# Reshaping a nanobody's grip on outer membrane protein P6

The target is P6, a bacterial outer membrane protein, and the binder is a 114-residue nanobody.

Target, P6: MSERYGPTLAVQPSRPSAYILYFETGGNVLTAESTVALKALRTEIAERPASEVLVIGHTDRVGSVDGNDKLSLKRAELIRGVLIESGVDAGKLETIGRGERDPLVPTADEVDEPRNRRVEINVR
Starting nanobody: QVQLQESGGGLVQAGGSLRLSCAASGSSSRIFQAGWYRQAPGKQREFVAISIGPLIFLAGSVKGRFTISRDNAKNTVYLQMNSLEPEDTAVYYCNVDVNGRQYWGQGTQVTVSA

Folding the sequences together gives this model.
Amino acid sequence: MSERYGPTLAVQPSRPSAYILYFETGGNVLTAESTVALKALRTEIAERPASEVLVIGHTDRVGSVDGNDKLSLKRAELIRGVLIESGVDAGKLETIGRGERDPLVPTADEVDEPRNRRVEINVR
Amino acid sequence: QVQLQESGGGLVQAGGSLRLSCAASGSSSRIFQAGWYRQAPGKQREFVAISIGPLIFLAGSVKGRFTISRDNAKNTVYLQMNSLEPEDTAVYYCNVDVNGRQYWGQGTQVTVSA
């Protein structure tokens, strides 16, 4: 190890990362496939503990707009709690609920769409 | 070292219920992630349920029938299994993550008769 000589002047800024976690209908149950994304997210947080993190909750269009506004925020807040336990400073976390307004897959009203039941996490 | 003790398995008729428990000892660190896996004769081990903080992940084959929960004061993880089917027959294994390390129990047999 070295060495006071050796550090490169080519310090590169951290690249932003984006993760998506998908939820089953309602509550706090995620799809089995989302375990991979969550593991990757928690690993990045452990490697970059000073990261700023934005958590955005979404729903499909089943149910009322007001109900989905609340559900999307609840989803984001559940993820916030996991990220704090994974080492993110609460002051560097922001949570937003977008309800059904920003679908990943556009649908008609009242269409069940698993790809829209999600939380997006941006790590900077 | 963390040691895991599963319990609650046994023989039950189809449509019945069982509650599996997995008690962790040998560590004062709280459990943040825990799960249940199962292996039927002649098949590969498969994921059943995982809890990470308040989040729950369920295999498609058990959604609506199984629930995972934790009691952190007792360092114990539970799997509530309802509406059991013969296809749920397997050895069920508890898995926990403590300080980034994975630990496995020795398994408990669940047998569901028609």

Every structure and every effect on binding described here is the output of a prediction model; nothing has been measured at the bench. Nanobody residues are numbered straight along the chain shown.

The site on P6 combines a greasy patch with a charged rim. L30, L38, L78, I79 and V82 supply the grease, N28 and V29 lie on an adjoining loop, and K39, R42 and E85 bring charge. In the starting nanobody, CDR2 covers most of this. L55 sits among L30, L78, I79 and V82, while the backbone of I56 hydrogen-bonds with the backbones of N28 and L30. From CDR1, R30 forms a salt bridge with E85, and F32 lies against R42, V82 and E85. The framework adds K63, paired with E24. This nanobody is the first current lead.

## L58V

L58 lies near the end of CDR2, where it makes only glancing contact with the target's V29 and L30. The substitution trims it to a shorter, still greasy side chain.

L58V, placed in the current lead, is predicted to shift binding to P6 unfavorably, and by a large margin. The model no longer settles on a trustworthy pose. Valine reaches less far, but the original contacts are too slight to explain so big a drop. L58 stays.

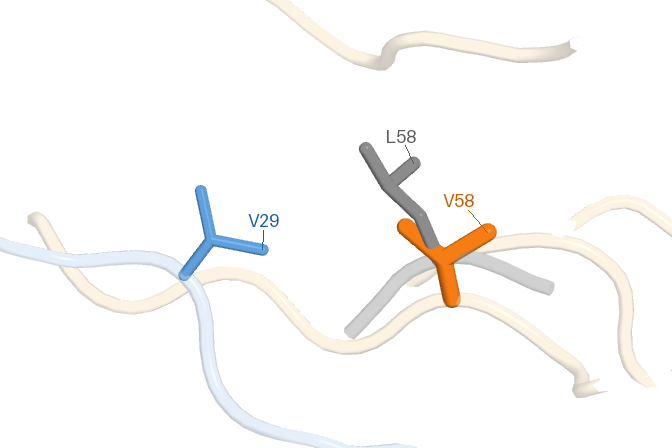
Close-up of L58V near the target's V29, with the old side chain gray, the new one orange and the target's residue blue. Dashes in these pictures mark polar contacts in a single prediction; only those that persist from model to model count as bonds in the text.

## F32I/P54Q

F32, in CDR1, packs against R42, V82 and E85 of the target. P54, in CDR2, rests on L78 and V82, and its backbone hydrogen-bonds to N28. The double mutant replaces an aromatic ring with a branched aliphatic chain, and proline with a polar amide.

I'd call F32I/P54Q a clear loser for predicted binding to P6, far behind the current lead. No reliable placement survives. A likely contributor is glutamine's polarity beside L78 and V82, though the pair cannot be separated. Neither substitution is kept.

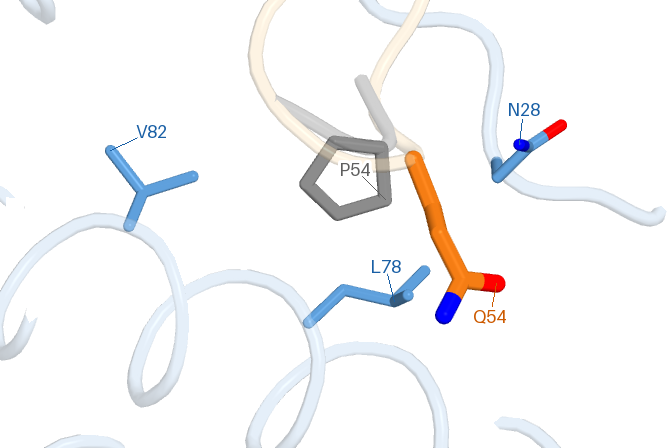
Close-up of P54Q with the target's N28, L78 and V82.

## F32I/P54E/I56L

F32I returns, now with a glutamate at 54 and a leucine at 56. In the current lead, I56 packs on the target's V29 besides making its backbone hydrogen bonds with N28 and L30.

The modelled interaction between P6 and the F32I/P54E/I56L variant suffers, though less drastically than with the previous mutant. The pose is again uncertain, so the fate of the individual contacts is unknown. A negative charge facing L78 and V82 is a plausible burden, but three changes arrive together and none can be singled out. The lead is unchanged.

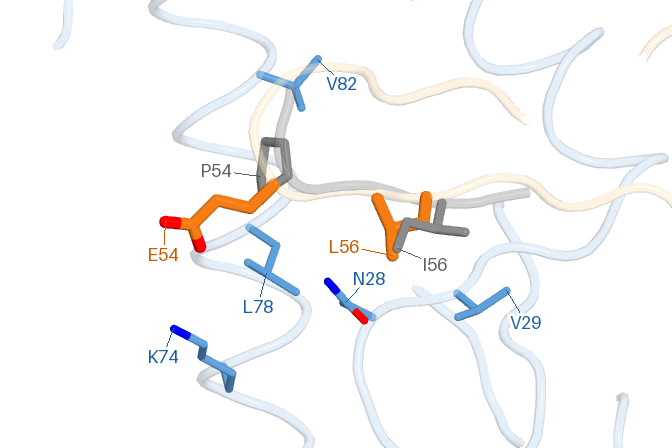
Close-up of I56L and P54E with the target's N28, V29, K74, L78 and V82.

## Q33E/G53T/P54A

Q33 hydrogen-bonds to the target's R42 from CDR1. G53 has no steady contact, and P54 plays the role already described. This mutant puts a negative charge at 33, a small branched polar residue at 53 and a minimal side chain at 54.

With the current lead as the baseline, Q33E/G53T/P54A is predicted to lower affinity for P6 greatly. The model finds no dependable pose. Glutamate opposite R42 looks reasonable on charge alone, so the contacts offer no simple explanation, and the set does not show which change does the damage. All three are dropped.

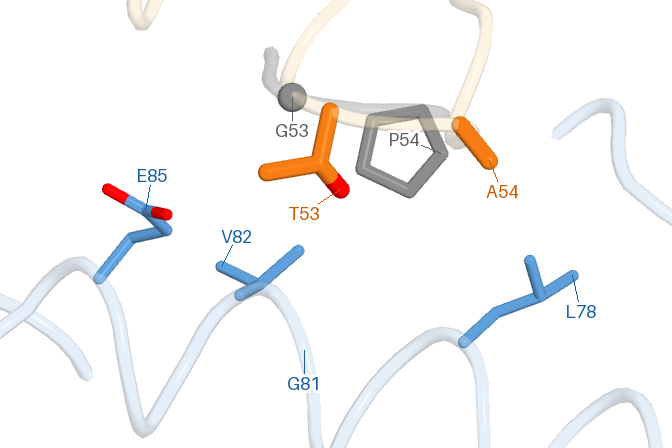
Close-up of P54A and G53T with the target's L78, G81, V82 and E85.

## R30T/L55S/L58W

Three roles change here. R30 gives up the charge it pairs with E85, L55 gives up the greasy side chain it sets among L30, L78, I79 and V82, and L58 becomes a large aromatic next to V29 and L30.

Following R30T/L55S/L58W, binding to P6 is predicted to be strongly reduced. Confidence in the docked arrangement is lost. The small, polar serine probably fills the greasy patch poorly, but the other two changes may matter as much. The lead keeps R30, L55 and L58.

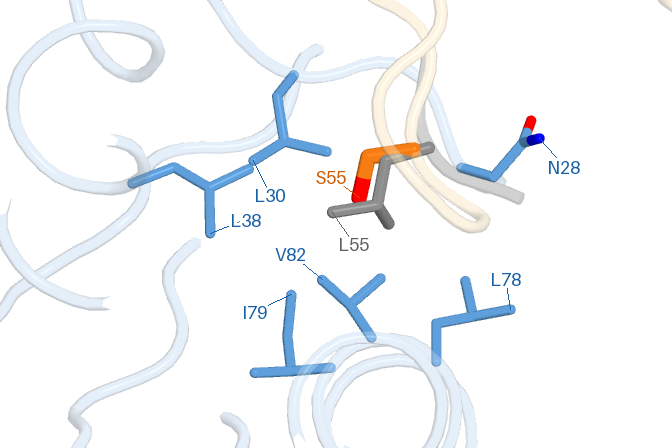
Close-up of L55S, with the variant laid onto the earlier design's pose, and the target's N28, L30, L38, L78, I79 and V82.

## P54V/I56L

Both substitutions stay nonpolar. Valine replaces the proline that rests on L78 and V82, and leucine replaces the isoleucine that packs on V29.

P54V/I56L, placed in the current lead, is expected to shift binding to P6 unfavorably and by a wide margin. The model cannot commit to a pose. Since greasy residues replace greasy residues, polarity does not explain the loss, and the two positions remain entangled. Neither goes forward.

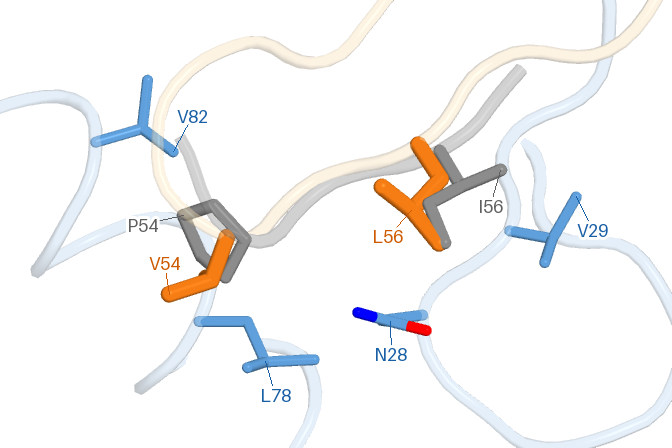
Close-up of I56L and P54V with the target's N28, V29, L78 and V82.

## D97E

D97 sits in CDR3 and has no steady contact with the target. Glutamate keeps the negative charge and extends it by one carbon.

I'd call D97E a winner for predicted binding to P6, a plain improvement over the current lead. E97 now makes light contact with the target's R42. The extra length probably brings its negative charge closer to the positive arginine. E97 is carried forward in the new lead.

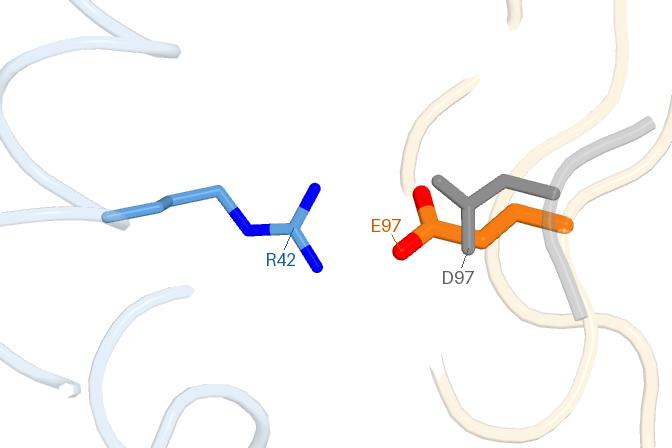
Close-up of D97E with the target's R42.

## I56V

I56 packs on V29, and its backbone hydrogen-bonds with the backbones of N28 and L30. Valine is the same kind of side chain, one carbon shorter.

The predicted interaction between P6 and the I56V variant suffers, plainly but not severely. V56 keeps every listed contact of I56, including the packing on V29, so the contacts do not explain the decline. I56 remains in the lead.

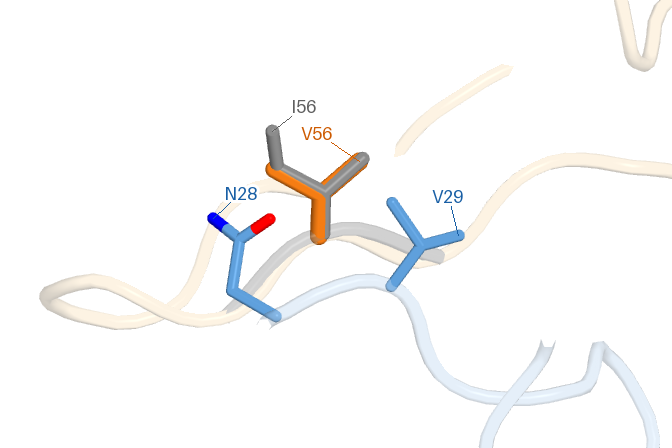
Close-up of I56V with the target's N28 and V29.

## R30H/F32L/F57Y

R30 pairs with E85, F32 packs on R42, V82 and E85, and F57 lies across L30, S34, T35 and L38. The mutant changes all three, with the last substitution simply adding a hydroxyl to the ring.

With the current lead as the baseline, R30H/F32L/F57Y is predicted to lower affinity for P6 by a plain margin. H30 only brushes E85, and L32 keeps R42 and E85 but loses V82. Y57 moves to T31, A32 and T35. L55 gains F23 and N28 but loses I79, and F47 loses A32. Tyrosine's added polarity may favor that move away from the target's leucines, yet the overall loss cannot be assigned to one change. All three revert.

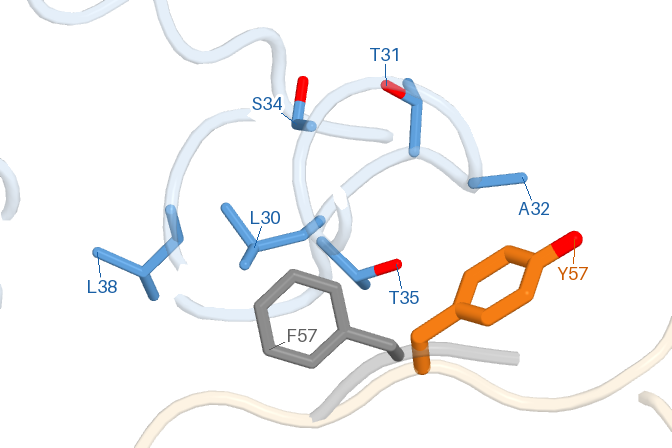
Close-up of F57Y with the target's L30, T31, A32, S34, T35 and L38.

## I50T/P54V

I50 lies at the start of CDR2 and barely reaches T35. P54, in the current lead, packs on L78 and hydrogen-bonds to N28 through its backbone. Threonine brings a hydroxyl to 50, and valine returns at 54.

Following I50T/P54V, binding to P6 is predicted to be greatly enhanced. V54 keeps the backbone hydrogen bond but not the packing on L78, and T50 still only grazes T35. Elsewhere, F32 trades V82 for S86, Q33 loses its hydrogen bond to R42, F47 gains T35, and L58 gains backbone hydrogen bonding with L30. That added backbone pairing may steady CDR2, though the pair's gain cannot be divided. Both T50 and V54 enter the lead.

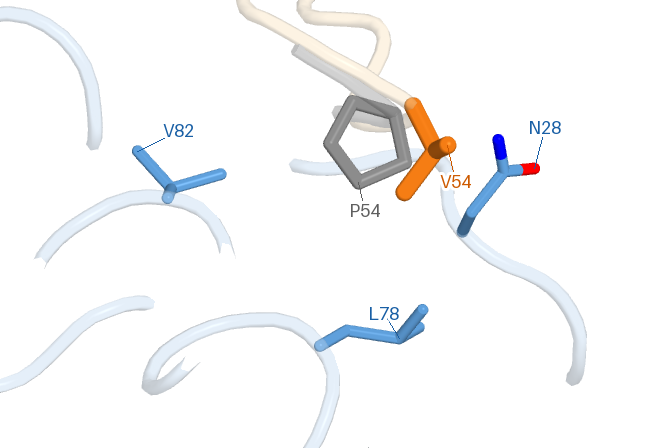
Close-up of P54V with the target's N28, L78 and V82.

## F32Y/I56L/F57G

F32 now packs on R42, E85 and S86. I56 holds its backbone hydrogen bonds and its contact with V29, while F57 covers L30, S34, T35 and L38. The mutant keeps an aromatic at 32, reshapes the aliphatic chain at 56 and removes the side chain at 57.

F32Y/I56L/F57G, placed in the current lead, is predicted to shift binding to P6 favorably, by a plain margin. Y32 packs on R42, V82 and E85. L56 keeps the backbone bonds but releases V29, and G57 barely touches L30 and T35. Q33 packs on K39 and regains its hydrogen bond to R42, while T50 packs on T35. The costs are R30's salt bridge, F47's contact with T35 and L58's with V29. Removing the bulky ring at 57 may give neighboring residues room to resettle, but the three changes share the credit. All are carried forward.

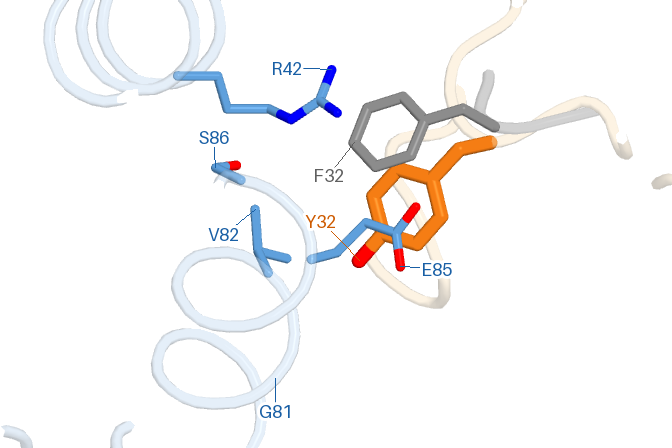
Close-up of F32Y with the target's R42, G81, V82, E85 and S86.

## T50I

T50 now packs on the target's T35 and K39 and hydrogen-bonds to K39. This single substitution restores the isoleucine of the starting nanobody.

I'd call T50I a loser for predicted binding to P6, plainly behind the current lead. I50 still packs on T35 and K39, but the hydrogen bond is gone, and nearby I52 lets go of the same two residues. Isoleucine has no hydroxyl to offer K39, which probably accounts for part of the loss. T50 stays.

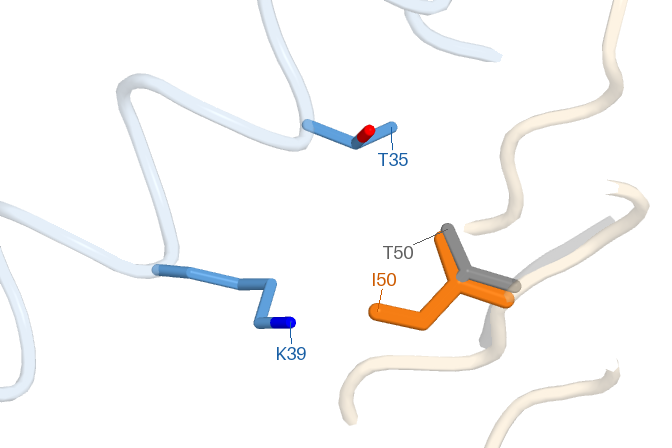
Close-up of T50I with the target's T35 and K39.

## L56F/G57R

L56 contributes backbone hydrogen bonds with N28 and L30, and G57 only skims L30 and T35. The mutant puts a large aromatic beside a long, positively charged chain.

The modelled interaction between P6 and the L56F/G57R variant suffers badly. No confident arrangement remains. Two bulky side chains arriving together may crowd this edge of CDR2, though which one matters more is open. L56 and G57 are retained.

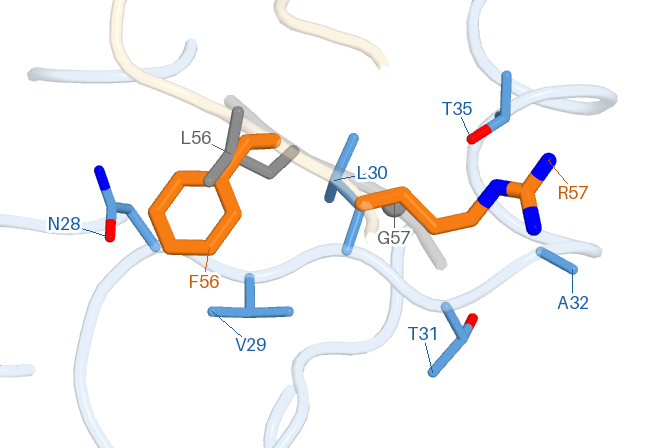
Close-up of L56F and G57R with the target's N28, V29, L30, T31, A32 and T35.

## L56Y

Here position 56 changes alone, from leucine to a larger aromatic with a hydroxyl.

With the current lead as the baseline, L56Y is predicted to lower affinity for P6 by a large margin. Locally it looks richer: Y56 keeps the backbone hydrogen bonds and packs on N28 and V29, and R30 recovers its salt bridge with E85. But T50 loses its hydrogen bond to K39, and I52 loses T35 and K39. The ring's bulk may disturb these neighbors. L56 stays.

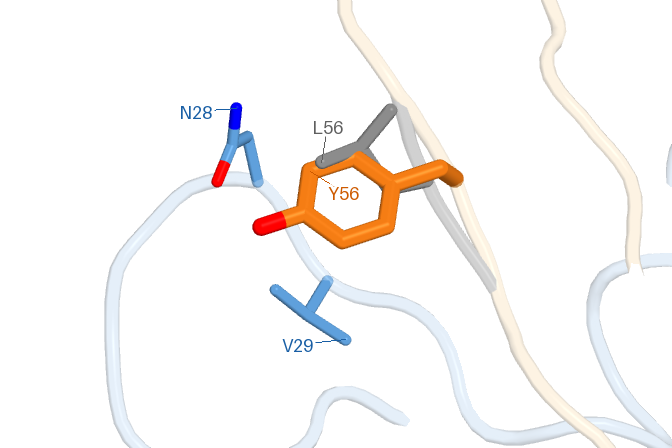
Close-up of L56Y with the target's N28 and V29.

## I52M/V54A/L55H

I52 packs on T35, L38, K39 and V82. V54 offers its backbone to N28, and L55 nestles among F23, N28, L30, L78 and V82. The mutant alters all three neighbors in the middle of CDR2.

Following I52M/V54A/L55H, binding to P6 is predicted to be sharply reduced. The pose is no longer reliable. Histidine's polarity probably suits the greasy surroundings of 55 poorly, but the other substitutions cannot be cleared. The lead is unchanged.

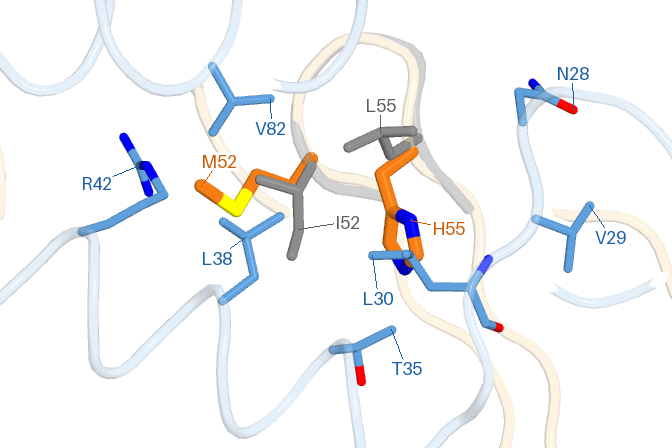
Close-up of L55H and I52M, with the variant laid onto the earlier design's pose, and the target's N28, V29, L30, T35, L38, R42 and V82.

## T50S

Serine keeps threonine's hydroxyl but drops its methyl group, testing the other half of the T50 side chain.

T50S, placed in the current lead, is predicted to shift binding to P6 unfavorably, and strongly. S50 still hydrogen-bonds to K39, and Y37 adds another hydrogen bond there. However, the packing of residue 50 on T35 and K39 disappears, as does I52's contact with T35. The missing methyl is the likely reason for the lost packing. T50 remains.

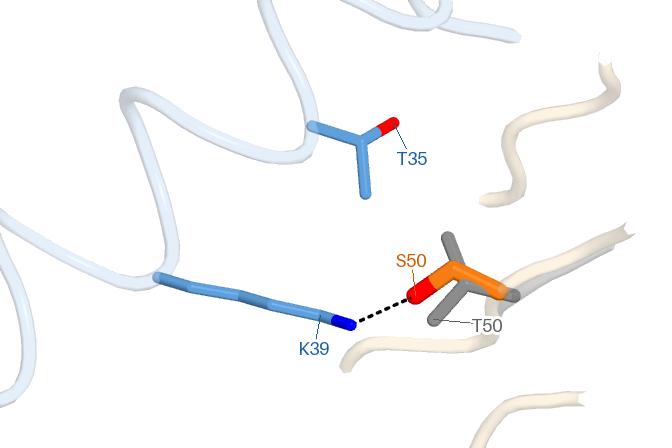
Close-up of T50S with the target's T35 and K39.

## L55F

L55 packs on F23, N28, L30, L78 and V82. Phenylalanine is also greasy, but wider and flat.

I'd call L55F a marked loser for predicted binding to P6. F55 keeps all those contacts and adds I79, R30 regains E85, and Y37 hydrogen-bonds to K39. The only listed loss is I52's contact with V82, too little to explain the size of the drop. L55 stays.

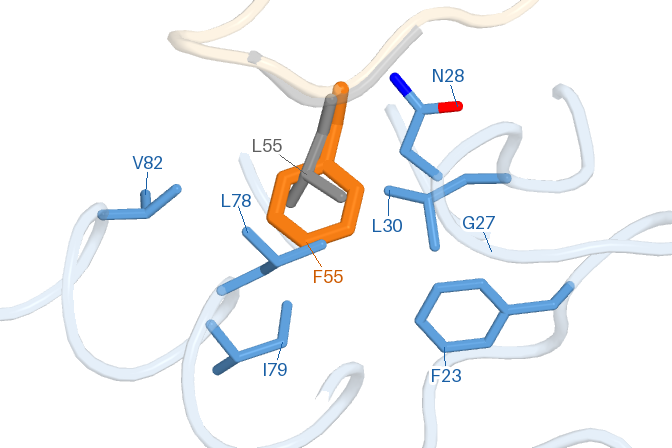
Close-up of L55F with the target's F23, G27, N28, L30, L78, I79 and V82.

## The final lead

The best design overall is the F32Y/I50T/P54V/I56L/F57G/D97E nanobody. It is predicted to bind far better than the starting one, with a confidently modelled interface in which E97 now forms a salt bridge with R42.

Final nanobody: QVQLQESGGGLVQAGGSLRLSCAASGSSSRIYQAGWYRQAPGKQREFVATSIGVLLGLAGSVKGRFTISRDNAKNTVYLQMNSLEPEDTAVYYCNVEVNGRQYWGQGTQVTVSA

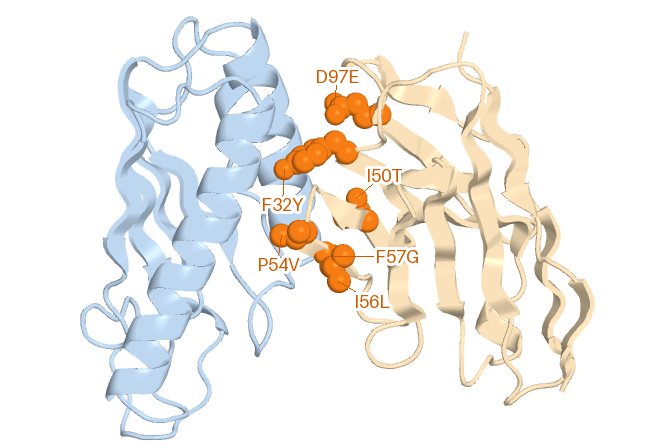
The whole final complex, with the target pale blue, the binder pale orange and the side chains that differ from the start shown as orange spheres.

## What P6 wants from a binder

The predictions favor a compact, greasy CDR2 center. Leucine at 55 is the best choice seen: phenylalanine fails alone despite added contacts, and serine and histidine fail within sets. I52 supports the same patch, though its only replacement comes in a group.

Position 50 gives the clearest lesson. Threonine outperforms both isoleucine and serine in single swaps, which favors a side chain that can both hydrogen-bond to K39 and pack beside it.

At 56, the backbone bonds to N28 and L30 persist in every confident pose, so they alone do not secure good binding. Leucine works in the final setting, but not in two earlier combinations; tyrosine is best avoided there. Valine at 54 likewise depends on its companions, and glycine at 57 succeeds only as part of a set.

Around R42, the predictions favor an aromatic at 32 and a glutamate at 97. The aliphatic replacements at 32 all sit in losing groups, so that preference is tentative. R30's salt bridge with E85 appears in losing mutants and is absent from the final interface, so it is no guarantee of success. K63 with E24 and F47 on A32 complete the final contacts, but neither residue is varied here.

Above all, avoid judging a substitution by contact count: L56Y and L55F both gain local packing and are still predicted to bind far worse.